# Shaping a nanobody against a helix-and-loop site on a fungal membrane protein

A glutamate at the end of a helix, just before a glycine-containing loop, is the most distinctive residue of this site. Beside it lies another helical stretch bearing alanine, leucine and proline. The target was an integral membrane protein from the Dikarya, and the binder was a 118-residue nanobody.

Target sequence: MILLGAKLLRLCPVISSTASLLWAYDEYAFFSAWMHPAYRAQADALLPSWFKTWAPKGTRVLFTSFPMSLITGIATTFAHRESLEASGALKWYWLGVFFAFAHFFYGPTALGLLKAIREGEPNGQTTISMGKWLRMHKLRTITTDLPAFICFTIAAVT

Starting nanobody: QVQLVESGGGLVQPGGSLRLSCVASGFPLDFPLSNWFRQAPGKEREFVAGVNKYIDKTYYADSVKGRFTVSRDDAKNTVYLQMNSLKPEDTGVYYCKRFALQTLENLWGQGTQVTVSS

Predicted structure:
Amino acid sequence: MILLGAKLLRLCPVISSTASLLWAYDEYAFFSAWMHPAYRAQADALLPSWFKTWAPKGTRVLFTSFPMSLITGIATTFAHRESLEASGALKWYWLGVFFAFAHFFYGPTALGLLKAIREGEPNGQTTISMGKWLRMHKLRTITTDLPAFICFTIAAVT
Amino acid sequence: QVQLVESGGGLVQPGGSLRLSCVASGFPLDFPLSNWFRQAPGKEREFVAGVNKYIDKTYYADSVKGRFTVSRDDAKNTVYLQMNSLKPEDTGVYYCKRFALQTLENLWGQGTQVTVSS
């Protein structure tokens, strides 16, 4: 019972960072579909209204799985510090927390681009703003969410 | 046939006003984005104004902001550009642009000449 609870807490950062990474992949796949050249005019016209309905759903994920990686990663380092130091896993949990936190450095840029999409900027050419957001999102995922997942996975098996 | 026909251009003195119209024929004006562009002699075509009906948002180039107003009348299949406080720099051929859902192509009108000069 106690050993199972300790193992489950230790796995939480892997589970939450996996959910975050899958969400990031699905977001890219679904949003990039709007960028197909055959749909450019329709995407420019419809993305602003479509995105207003989608944004609350995306915000829900942002405030669940992404903070959970930070919370459970930090909690694991304090609850099991001695055993994690002994196995060498402690540094990997802290690196995972660092990268999970780094995701939020993209916040001002991501929110600014989301606003531009909802307003059809520039000049009704919404796909310009969507393209910038997709490029930022890809860079954010590769530099933060993916490394966080990798670090937490290494930590869990160490 | 689906086509766009601009009208309302002409010669006007600086400070004057003109109202351009863009009538869609062959099909209703159902696509939410409608845009106006202009082209001065020797220059590239530039964006002037646009409207997205779905979000009730109008867009204006910085050079015309506060002087020009875009609107649409779906019952008449017409998009308007009200041009006030005209300047010589506004001289050019004005085009309307719209995506035609029936052909999946961008349509341009033939253009209407606007000349602002003493």

Nanobody positions are numbered sequentially, not by an antibody convention. All structures and binding outcomes here were computed, and none was measured. Each candidate was built from the running best and compared with it.

## Candidate 1: F31→P

The binder's F31, in CDR1, lay against target A41, Q42 and A45. Proline here was disfavored by the calculation. P31 made no consistent contact, although binder K57 added packing with target E119. A small ring that restricts the backbone probably could not cover the surface that phenylalanine had reached.

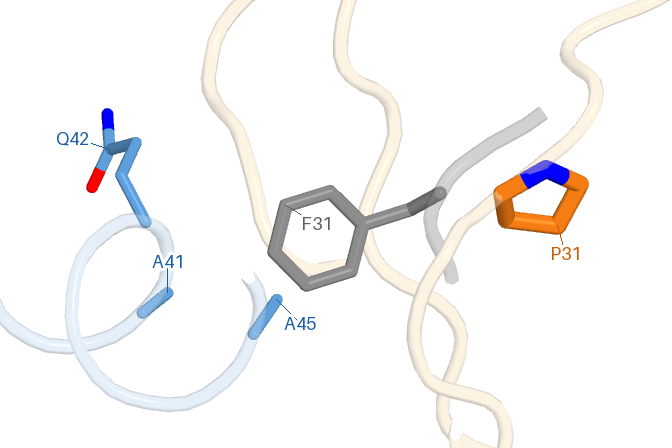
F31→P beside target A41, Q42 and A45, with the old side chain gray, the new one orange and target residues blue. In every panel, a dashed line is a polar contact in that particular model; the discussion ignores those that don't recur across predictions.

## Candidate 2: L33→P and Y54→W

In the binder, L33 of CDR1 touched target D44, A45 and G124, while Y54 of CDR2 rested on target L46. Predicted affinity fell sharply, and the complex could not be modelled reliably. Proline may have distorted CDR1, or tryptophan may have been too bulky; their effects could not be separated.

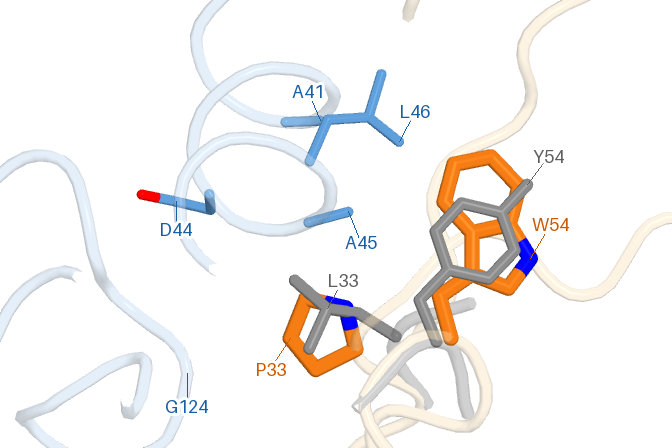
L33→P and Y54→W, overlaid on the earlier design's pose, near target A41, D44, A45, L46 and G124.

## Candidate 3: I55→K

Binder I55, in CDR2, bridged target P48, S49 and E119. Lysine was predicted to be severely damaging, leaving no trustworthy binding arrangement. Although a glutamate lay nearby, this spot seemed to need a compact nonpolar group more than a flexible positive one.

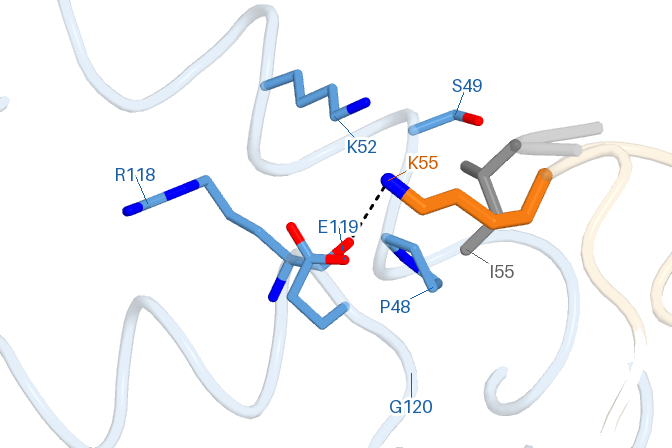
I55→K among target P48, S49, K52, R118, E119 and G120.

## Candidate 4: N52→L

The binder's N52, also in CDR2, made a hydrogen bond to the backbone of target A45. With leucine, predicted affinity was far lower and the nanobody's placement became uncertain. Leucine resembles asparagine in size, but its side chain cannot form hydrogen bonds, which likely left that backbone group without a partner.

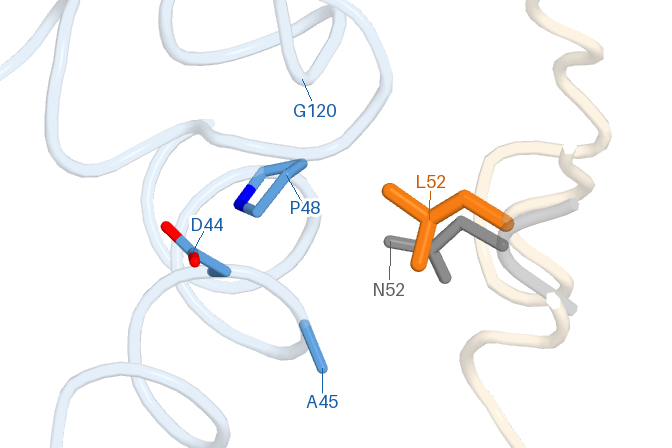
N52→L near target D44, A45, P48 and G120.

## Candidate 5: Y59→D

Binder Y59, in CDR2, hydrogen-bonded to the backbone of target E119 and lay along G120, N123 and G124. The calculation strongly disfavored aspartate and gave no dependable model of the complex. Aspartate was probably too short to replace the ring, and it brought negative charge toward target E119 and E121.

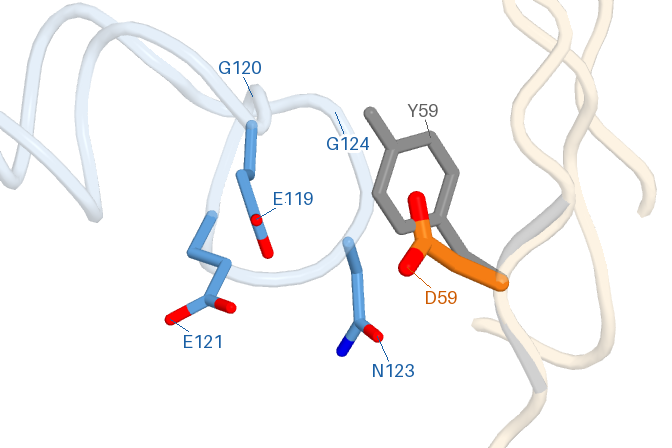
Y59→D beside target E119, G120, E121, N123 and G124.

## Candidate 6: Y54→N and E105→R

Binder Y54 leaned on target L46, whereas E105, in CDR3, had no lasting contact. Predicted affinity rose, and the running best now carried both substitutions. N54 only grazed target A45, L46 and S49, and R105 made no persistent contact, so the contacts did not explain the gain. Less bulk at 54 or a more positive overall charge might have helped, but neither substitution was tested alone.

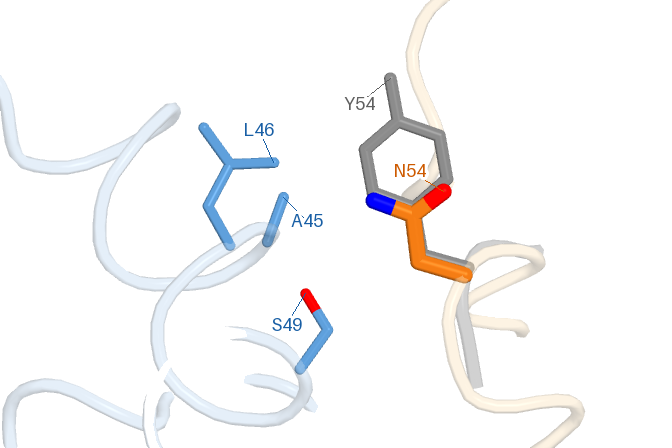
Y54→N near target A45, L46 and S49.

## Candidate 7: I55→S

Binder I55 still spanned target P48, S49 and E119. Serine lowered predicted affinity greatly, and no credible complex emerged. Together with the lysine result, this suggested that isoleucine's branched hydrocarbon filled a space that polar side chains, long or short, filled poorly.

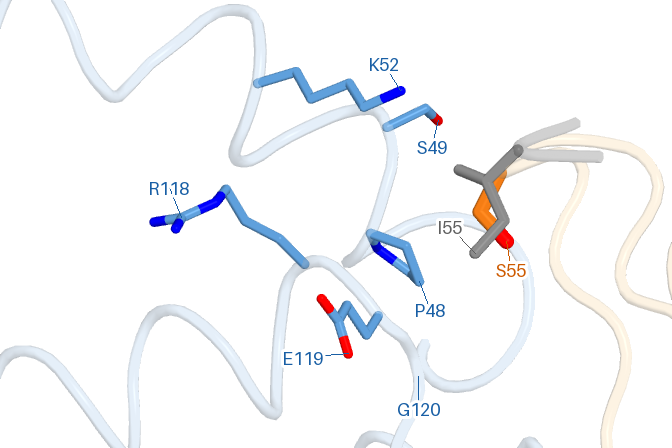
I55→S among target P48, S49, K52, R118, E119 and G120.

## Candidate 8: L33→N and A100→E

In the running best, binder L33 touched target G124, and A100 of CDR3 had no regular partner. Predicted affinity was lower for this pair. N33 met target A45 instead, while E100 found no stable contact.

Elsewhere, binder F31 lost its contacts, I55 reached target K52, F99 reached target A45, and the L104 backbone hydrogen-bonded to target Q42. Losing leucine's nonpolar surface may have outweighed these additions, though the new charge could also have been responsible.

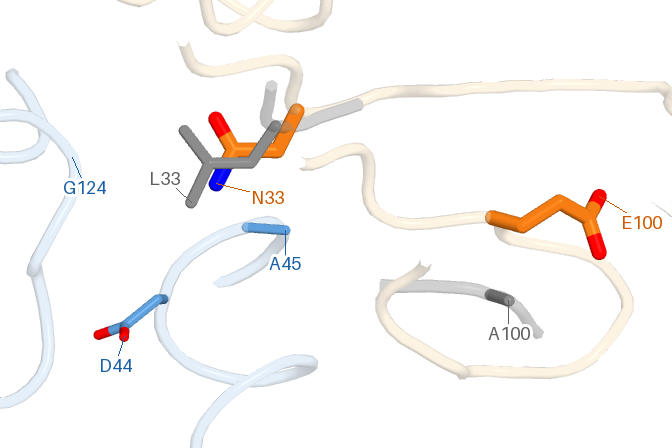
L33→N and A100→E, with target D44, A45 and G124.

## Candidate 9: F31→L and F99→Y

Binder F31 covered target A41, Q42 and A45, and F99, in CDR3, shared A41 and Q42. The combination was predicted to be very damaging. L31 had no sustained contact, although Y99 extended to A45 and binder L101 reached target L46. As with proline, replacing F31 may have been costly, or the added hydroxyl at 99 may have fitted poorly.

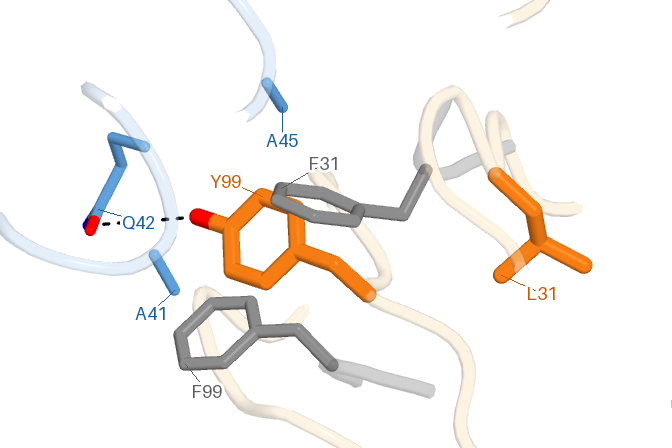
F31→L and F99→Y beside target A41, Q42 and A45.

## Candidate 10: P32→L and N54→D

Binder P32, in CDR1, sat against target A45, and N54 brushed A45, L46 and S49. The pair was predicted to be tolerated, with little change, and was not carried forward. L32 touched both A45 and L46, while D54 only skimmed S49. Binder F99 gained A45 and the L104 backbone hydrogen-bonded to target Q42, but F31 lost its contacts. Gains and losses may have cancelled.

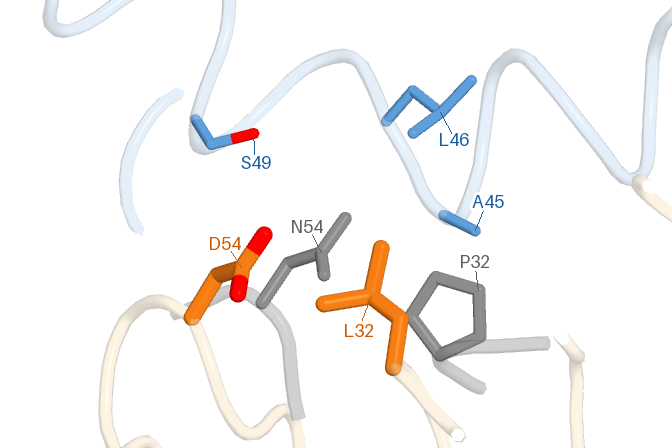
P32→L and N54→D near target A45, L46 and S49.

## Candidate 11: P32→V

Here the substitution of binder P32, whose partner was target A45, came alone. Valine was favored by the calculation, and this candidate became the running best. V32 contacted A45 and L46; binder F99 also reached both, and L101 reached L46.

A small branched side chain in place of proline apparently let CDR1 and CDR3 gather around this nonpolar patch. Binder F31 lost its contacts, so these were dispensable in the new arrangement.

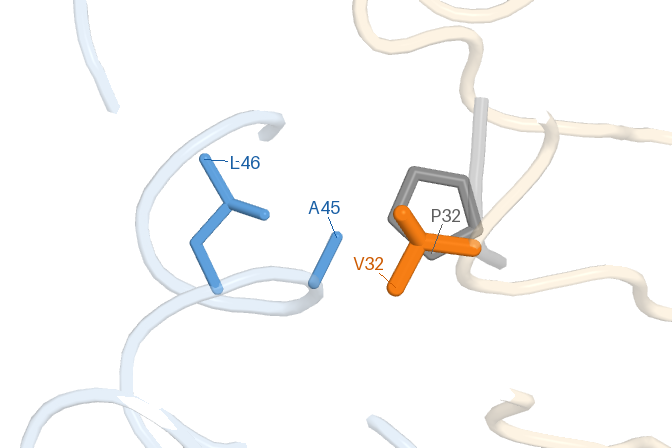
P32→V beside target A45 and L46.

## Candidate 12: N35→V and Y59→R

Binder N35, in CDR1, only grazed target N123. Binder Y59 hydrogen-bonded to the target's E119 backbone and lay across E119, G120, E121, N123 and G124. Predicted affinity dropped steeply, with no reliable docking arrangement. The earlier aspartate result made losing tyrosine's flat ring the likelier cause, even with a charge suited to the glutamates, but valine may have contributed.

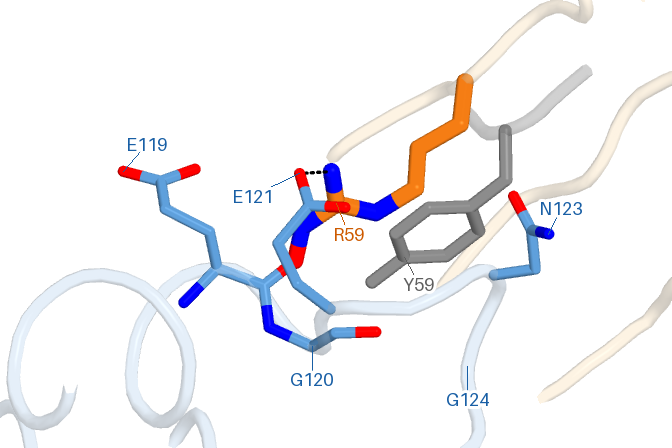
Y59→R beside target E119, G120, E121, N123 and G124.

## Candidate 13: L101→I

The binder's L101, in CDR3, touched target L46. Predicted affinity was essentially unchanged with isoleucine, and the running best kept leucine. I101 preserved the contact, suggesting that nonpolar character mattered more here than the position of the branch.

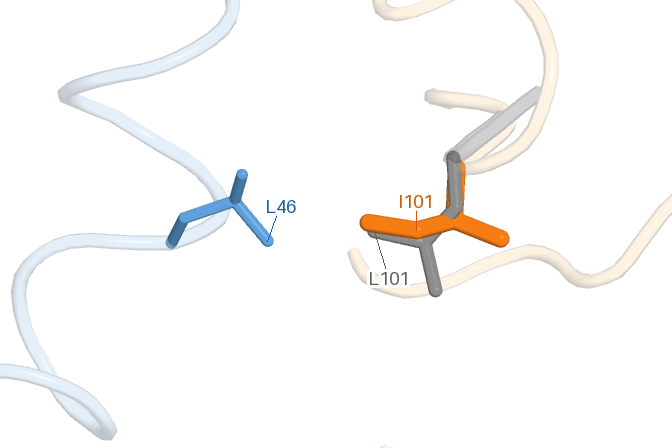
L101→I next to target L46.

## Candidate 14: I55→Y and F99→W

Binder I55 nestled among target P48, S49, K52 and E119, while F99 covered target A41, Q42, A45 and L46. Enlarging both was heavily disfavored by the calculation, and no convincing complex resulted. Either ring could have crowded a snug contact, though neither was tested alone.

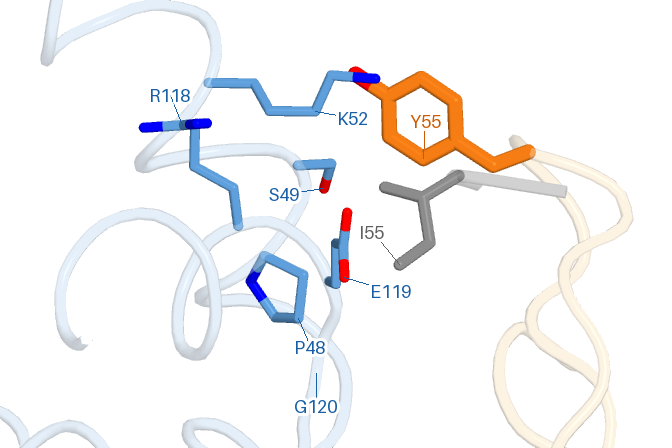
I55→Y, overlaid on the earlier design's pose, among target P48, S49, K52, R118, E119 and G120.

## Candidate 15: V32→H and N54→F

Binder V32 lay against target A45 and L46, and N54 lightly touched L46 and S49. Predicted affinity was much lower, and the binding geometry was left unresolved. Histidine may have been too polar for the patch, or phenylalanine too large at 54, where the tryptophan-bearing candidate had also fared badly.

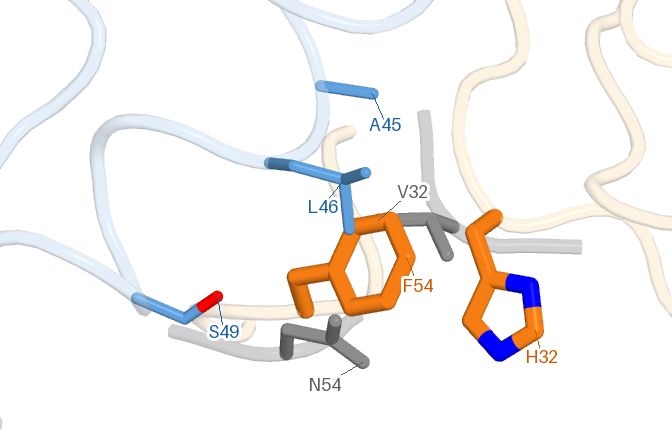
V32→H and N54→F near target A45, L46 and S49.

## The resulting design

Candidate 11 was the overall best, carrying P32→V, Y54→N and E105→R. Its predicted affinity was far higher than that of the starting nanobody, although the modelled interface was only moderately confident.

Final nanobody: QVQLVESGGGLVQPGGSLRLSCVASGFPLDFVLSNWFRQAPGKEREFVAGVNKNIDKTYYADSVKGRFTVSRDDAKNTVYLQMNSLKPEDTGVYYCKRFALQTLRNLWGQGTQVTVSS

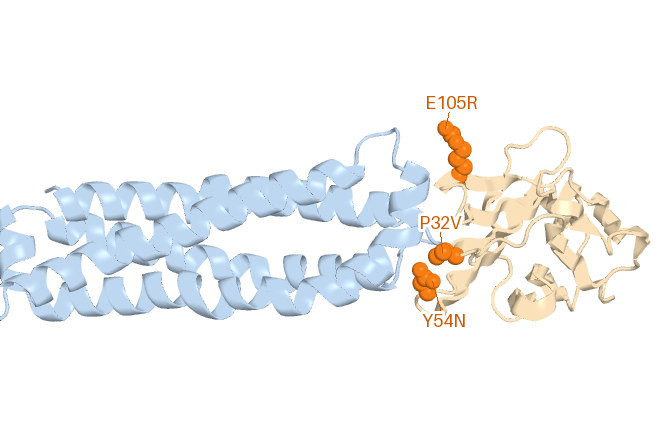
The whole final complex, with the target pale blue, the binder pale orange and side chains that differ from the start as orange spheres.

## What this target wants from a binder

The predictions favored nonpolar cover for the target's A45 and L46, shared among valine at binder position 32, leucine at 33, phenylalanine at 99 and leucine or isoleucine at 101. Asparagine at 52 supplied a hydrogen bond to the A45 backbone, and the binder's L104 backbone supplied another to target Q42.

Around target E119, they favored isoleucine at binder position 55 and tyrosine at 59, whose ring followed the loop while it hydrogen-bonded to the backbone. Binder K57 formed salt bridges with target E119 and E121, and framework F47 touched target N123, though neither was varied.

The calculations argued against polar or charged replacements at 55, charge at 59, leucine at 52 and proline at 31. More tentatively, since the evidence came from paired substitutions, they favored a small polar residue over an aromatic one at 54, and disfavored histidine at 32, replacing L33 or enlarging F99.